Researcher: The target is Nitrosopumilus output domain-containing protein: MTCLIERSMNEARKALVVLAIEKTLLEVGKATYDEVLGKLYEDYGCYLADCYEKPEYLAHVLEELYGPNHVIIIESIKKYLAETGAQEDISQFIIKISE

The starting minibinder is: NRLIRELREKLKEFKKLEKEVAGSKNKKALREAITIRKVVEKEFKKVLTKGYPEDVADIKLRTLIKIMDALNEHLKGLKIEHKIEKAEEKAKNN

Modelled complex:
Amino acid sequence: MTCLIERSMNEARKALVVLAIEKTLLEVGKATYDEVLGKLYEDYGCYLADCYEKPEYLAHVLEELYGPNHVIIIESIKKYLAETGAQEDISQFIIKISE
Amino acid sequence: NRLIRELREKLKEFKKLEKEVAGSKNKKALREAITIRKVVEKEFKKVLTKGYPEDVADIKLRTLIKIMDALNEHLKGLKIEHKIEKAEEKAKNN
Repeated sequence: MTCLIERSMNEARKALVVLAIEKTLLEVGKATYDEVLGKLYEDYGCYLADCYEKPEYLAHVLEELYGPNHVIIIESIKKYLAETGAQEDISQFIIKISE
Repeated sequence: NRLIRELREKLKEFKKLEKEVAGSKNKKALREAITIRKVVEKEFKKVLTKGYPEDVADIKLRTLIKIMDALNEHLKGLKIEHKIEKAEEKAKNN
């Protein structure tokens, strides 16, 4: 029971992080969203949901595609998540994507 | 729009489940679920009002539905936990 409850909440946290990433990339543009998804698959064989557990994959892809300007995208994702009030519940994602 | 109708139904389901678990001792888990549901409602309102292109709106709605699916499964788990808490309290008092 506790394992099932934690698993379901972890799935909700993962989906919230995906929402934050998608929102930020789509604000830059649909082409940006498509490029990032494509590069994640090309480099790591993964999807946005996998970036919840492996935020460094997203950071590496963004840096490779956009150079130093990738920091702007990362900070926007973090700002959105802080505004949701869920930042403490996903603190490991926030810490890792900042590295 | 079928995704809009689906998301509305999942938000209605959450509201029903929330009433059923209002007395849960697991207040942190309930608070966290409510916090995330509020995010979904805010983003849903934006989808309804901002005139996003169809493909962009579709991406957003599908993710919001996934969040609500996970939240509703979470509250169903809290509901079971809450029923067990009540049963244990009755056994202890008898």

Modeller: Every structure and effect here is a computed prediction, not a measurement.

Researcher: How does the binder fare with asparagine in place of Asp69 and glutamate in place of Leu78?

Modeller: It probably outperforms the start and becomes the working design. These helix 3 positions offer no clear explanation: before and after, 69 has no steady contact and 78 only grazes target Ile5. Elsewhere, binder Ile67 and Leu71 gain packing against target Leu16 and Met9, respectively.

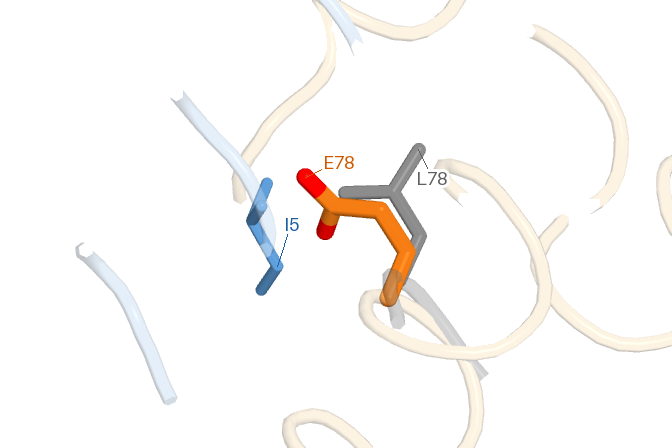
Glutamate (orange) in place of Leu78 (gray), with target Ile5 (blue). The close-ups each come from a single predicted structure, whose polar contacts are dashed; the discussion ignores those that don't recur across predictions.

Researcher: Is affinity lower with isoleucine in place of Glu43, valine in place of Glu78 and methionine in place of Ile80?

Modeller: Yes, predicted affinity is far lower. Val78 and Met80 settle against target Ile5 and Met1, but position 43 on helix 2 loses its hydrogen bond to target Tyr80 and contact with target Lys23. Those losses may outweigh the added packing.

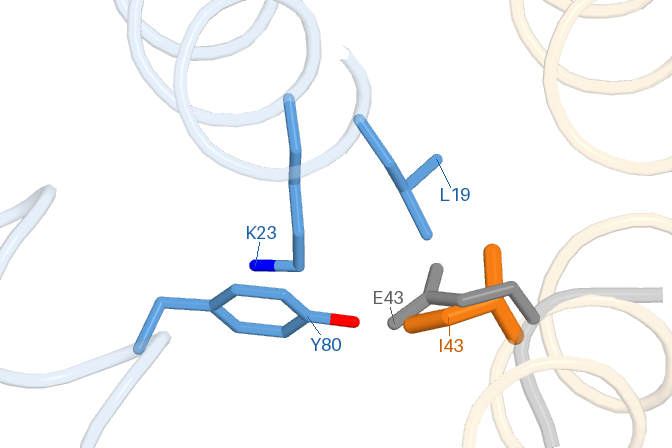
Isoleucine in place of Glu43, with target Leu19, Lys23 and Tyr80.

Researcher: True or false: binding weakens with isoleucine in place of Glu32, threonine in place of Val56 and glycine in place of Ala70.

Modeller: True, modelled binding is much weaker. Position 32 on helix 2 loses its salt bridge to target Arg13, while 56 and 70 on helix 3 loosen from target Leu26 and Ala12. Glycine may also destabilize the helix.

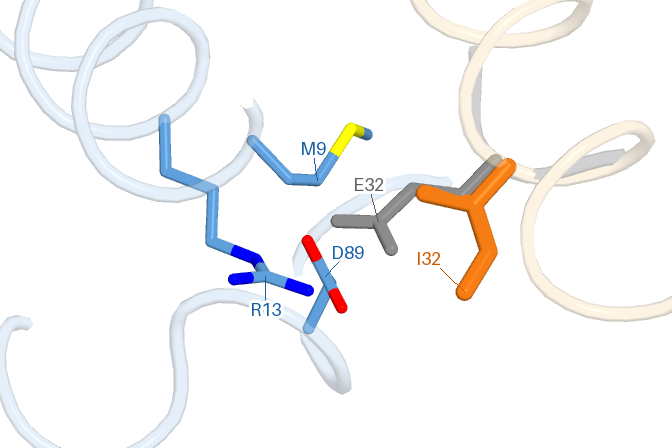
Isoleucine in place of Glu32, with target Met9, Arg13 and Asp89.

Researcher: Would isoleucine in place of Glu32, tyrosine in place of Lys46 and leucine in place of Ile80 strengthen the grip?

Modeller: No, predicted binding stays roughly level. The bridge to target Arg13 goes again, but target Lys23 loses a like-charged neighbour and pairs with binder Glu43, while Leu80 rests against target Met1. These changes may offset one another.

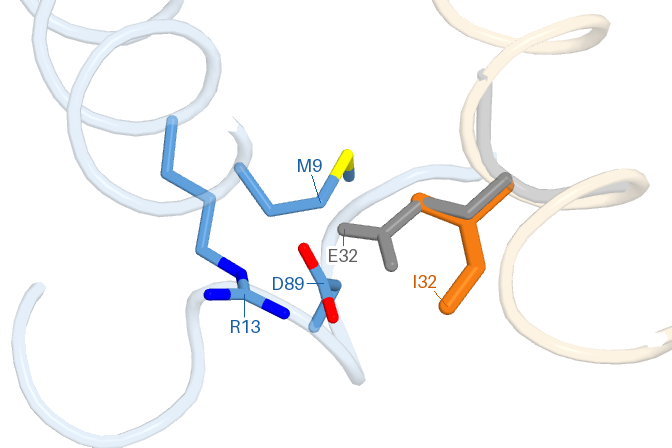
Isoleucine in place of Glu32, with target Met9, Arg13 and Asp89.

Researcher: Is glutamate in place of Val56 worth pursuing?

Modeller: Not for binding alone, which is predicted to be about the same, so valine stays. Both side chains lie against target Leu26, glutamate presumably using its carbon stem.

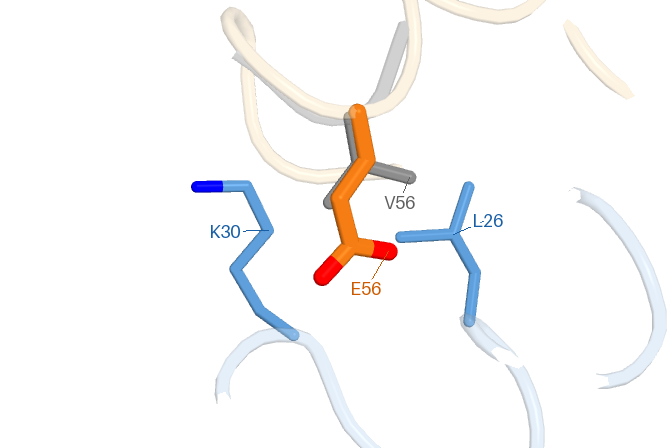
Glutamate in place of Val56, with target Leu26 and Lys30.

Researcher: Evaluate leucine in place of Ile36, glutamine in place of Glu43 and threonine in place of Ile67.

Modeller: This mutant probably falls far below the working design. Leu36 adds packing, and Gln43 keeps the bond to target Tyr80 but leaves target Lys23. The smaller, polar Thr67 loses target Leu16 and Leu19, a plausible cost on this hydrophobic surface, though its share isn't isolated.

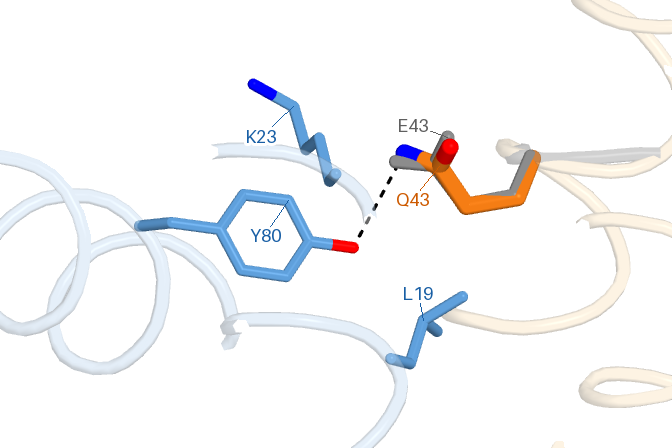
Glutamine in place of Glu43, with target Leu19, Lys23 and Tyr80.

Researcher: Does a mutant with phenylalanine in place of both Asp55 and Leu64 retain less affinity?

Modeller: No, it is expected to retain about the same. On helix 3, position 55 trades a salt bridge with target Lys30 for packing against it, and Phe64 meets target Leu19 as leucine does. Neither mutation is kept.

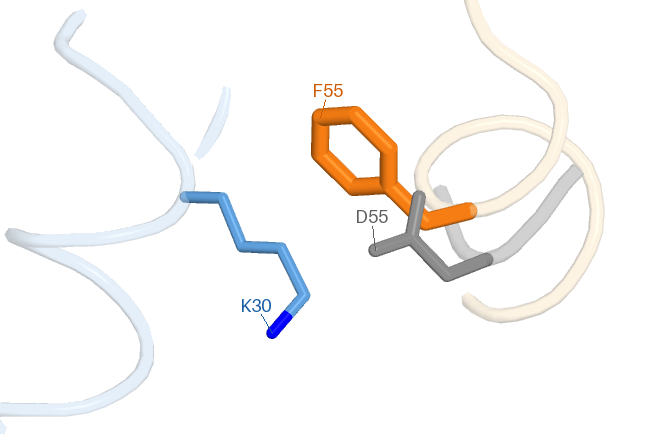
Phenylalanine in place of Asp55, with target Lys30.

Researcher: True or false: lysine in place of Asp55, leucine in place of Ile59 and glutamine in place of His74 weaken binding.

Modeller: True, computed binding drops sharply. Along helix 3, position 55 loses its bridge to target Lys30, 59 loses target Leu26, and 74 loses its hydrogen bond to the backbone of target Ile5. Any of these could contribute.

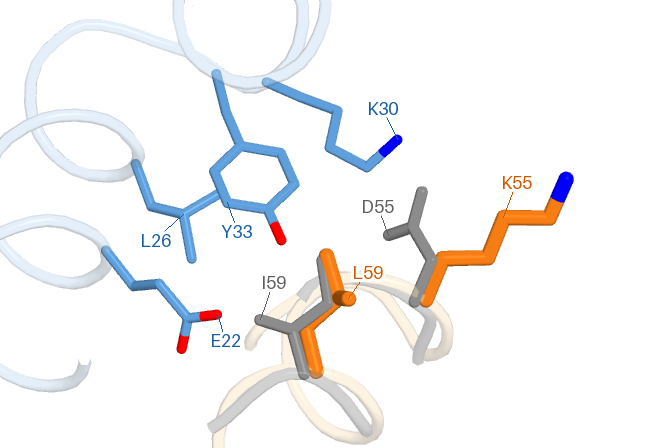
Leucine in place of Ile59 and lysine in place of Asp55, with target Glu22, Leu26, Lys30 and Tyr33.

Researcher: Would phenylalanine in place of Val39 tighten the grip?

Modeller: No, it greatly weakens the predicted grip. From helix 2, the ring keeps valine's contacts with target Leu16 and Thr84 and adds target Leu19 and Glu83. The contacts don't explain the drop; perhaps the ring is too bulky.

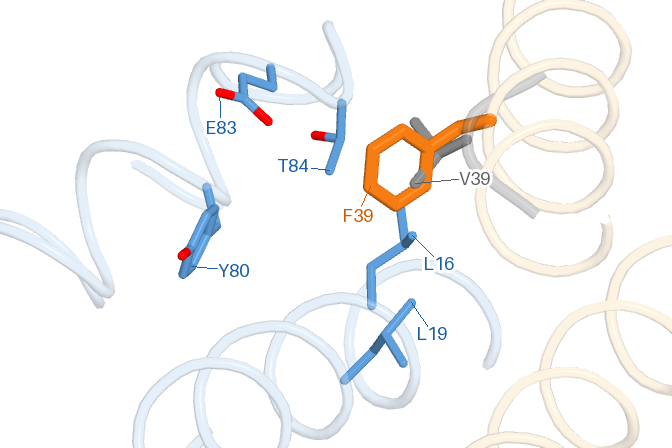
Phenylalanine in place of Val39, with target Leu16, Leu19, Glu83 and Thr84.

Researcher: Is aspartate in place of Glu32, with glutamate in place of Ile59, worth pursuing?

Modeller: No, it is predicted to bind far worse. The binder can't be placed reliably, so its new contacts are unknown. Aspartate might fall short of target Arg13, and glutamate puts charge where isoleucine meets target Leu26 and Tyr33.

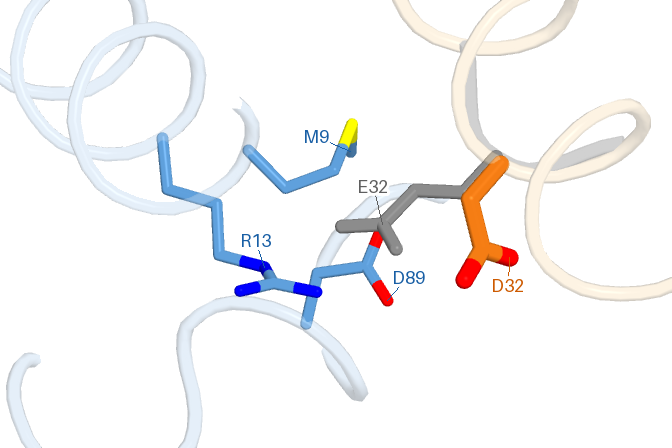
Aspartate in place of Glu32, with target Met9, Arg13 and Asp89.

Researcher: How does glutamine in place of Glu32 compare with the working design?

Modeller: It probably underperforms. The salt bridge to target Arg13 becomes a hydrogen bond, and packing against target Met9 and Asp89 disappears. Isoleucine keeps that packing and is tolerated in one combination, so both packing and charge may matter.

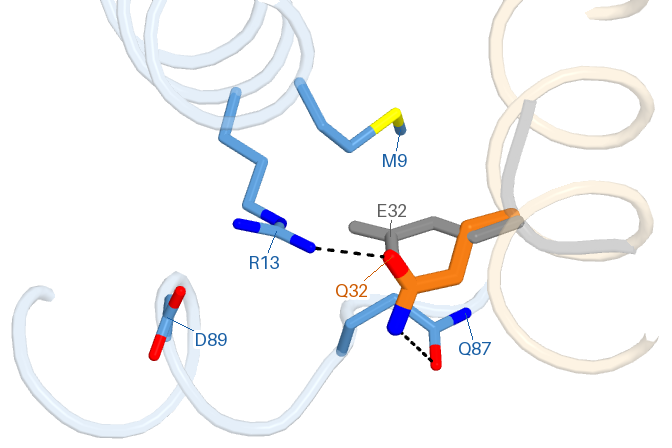
Glutamine in place of Glu32, with target Met9, Arg13, Gln87 and Asp89.

Researcher: Does aspartate in place of Leu71 leave less affinity?

Modeller: Yes, modelled affinity falls. Leucine on helix 3 nestles against target Met9 and Ala12, which aspartate hardly reaches. A short, charged side chain seems ill suited to this nonpolar patch.

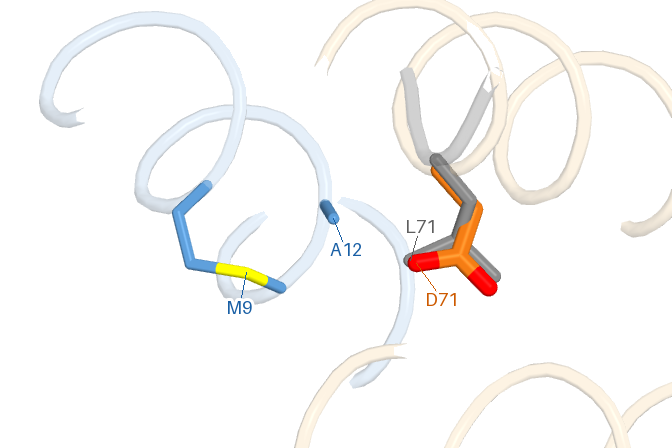
Aspartate in place of Leu71, with target Met9 and Ala12.

Researcher: True or false: glutamine in place of Thr63 makes a weaker binder.

Modeller: False, it is predicted to bind more strongly, and the mutation joins the working design. Threonine on helix 3 touches target Leu19 and hydrogen-bonds to target Glu22. Glutamine instead bonds to the backbone of target Ala15 and lies along target Val18, Leu19 and Glu22, suggesting its longer reach helps.

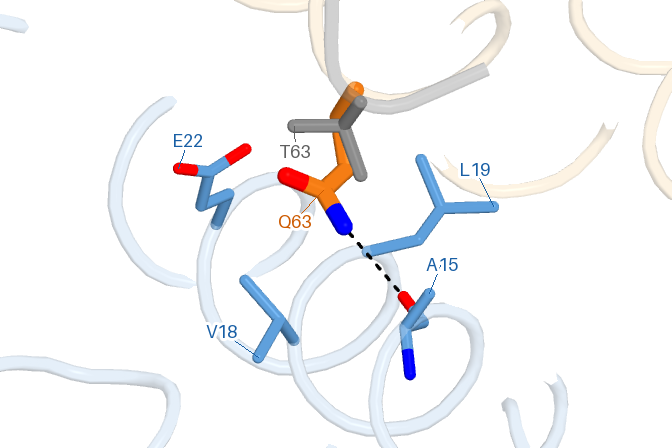
Glutamine in place of Thr63, with target Ala15, Val18, Leu19 and Glu22.

Researcher: Would arginine in place of Thr35 and tyrosine in place of Glu43 strengthen binding?

Modeller: No, the computed grip is far weaker. On helix 2, Arg35 bonds to the backbone of target Gly85, which threonine only brushes. Tyr43 meets target Leu19 and Lys23 but gives up the hydrogen bond to target Tyr80, possibly part of the cost.

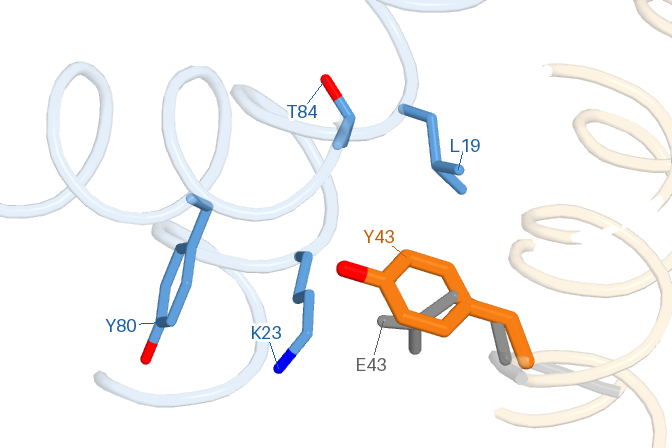
Tyrosine in place of Glu43, with target Leu19, Lys23, Tyr80 and Thr84.

Researcher: Is arginine in place of Glu32, with tyrosine in place of Gln63, worth pursuing?

Modeller: No, expected binding is much worse. Arg32 pairs with target Asp89 but puts positive charge beside target Arg13, glutamate's partner. Tyr63 keeps the packing yet loses the backbone bond to target Ala15. Either mutation could be responsible.

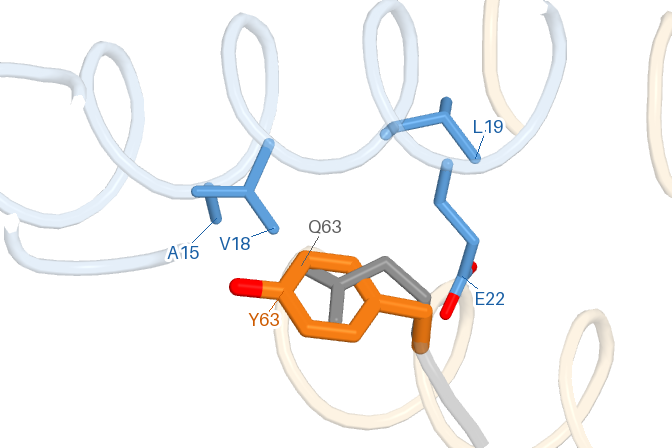
Tyrosine in place of Gln63, with target Ala15, Val18, Leu19 and Glu22.

Researcher: Evaluate glutamate in place of Val56, leucine in place of Lys60 and threonine in place of His74.

Modeller: This mutant probably outperforms the working design, and all three mutations are kept. Positions 56 and 60 still contact target Leu26, which may suit leucine better than lysine. Thr74 exchanges histidine's bond to the backbone of target Ile5 for one to that of target Met9, and adds a backbone hydrogen bond with target Ser8. Glu56 alone changes little, hinting at the other two, but neither is isolated.

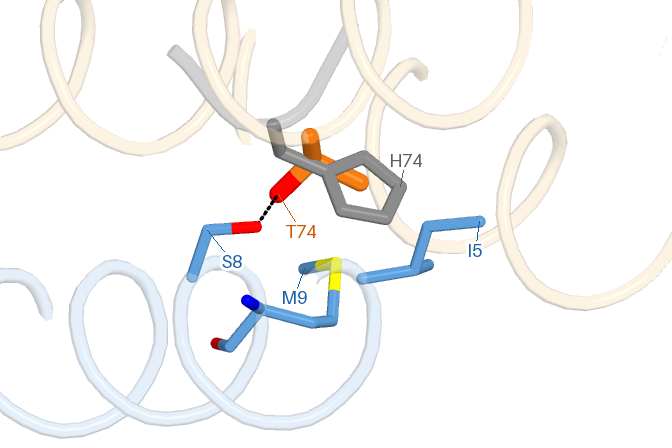
Threonine in place of His74, with target Ile5, Ser8 and Met9.

Researcher: Which design is best overall?

Modeller: The one carrying Glu56, Leu60, Gln63, Asn69, Thr74 and Glu78, predicted to be far better than the start, with a confidently modelled interface: NRLIRELREKLKEFKKLEKEVAGSKNKKALREAITIRKVVEKEFKKVLTKGYPEDEADILLRQLIKIMNALNETLKGEKIEHKIEKAEEKAKNN

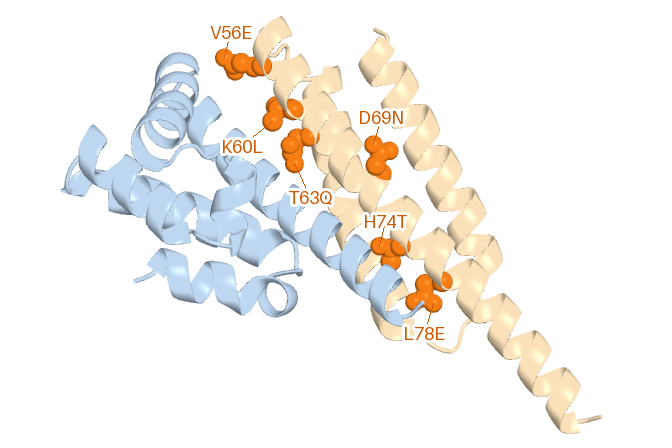
The final complex, with the target pale blue, the binder pale orange and side chains differing from the start as orange spheres.

Researcher: What does this target want from a binder?

Modeller: The predictions favor a hydrophobic strip along the target helix bearing Ala12, Leu16, Leu19 and Leu26. The binder supplies it with compact Val39 and nonpolar side chains at 36, 59, 60, 64, 67 and 71. They also favor hydrogen bonds to the target's backbone, from glutamine at 63 and possibly threonine at 74. Binder glutamates at 32 and 43 appear to suit target Arg13 and the target's Lys23–Tyr80 pair, while 55 can meet target Lys30 by charge or packing.

Single mutants argue against phenylalanine at 39, aspartate at 71 and glutamine at 32. Combined mutants caution, less certainly, against positive charge at 32 or 55, polar residues at 59 or 67, glycine at 70 and replacing Glu43.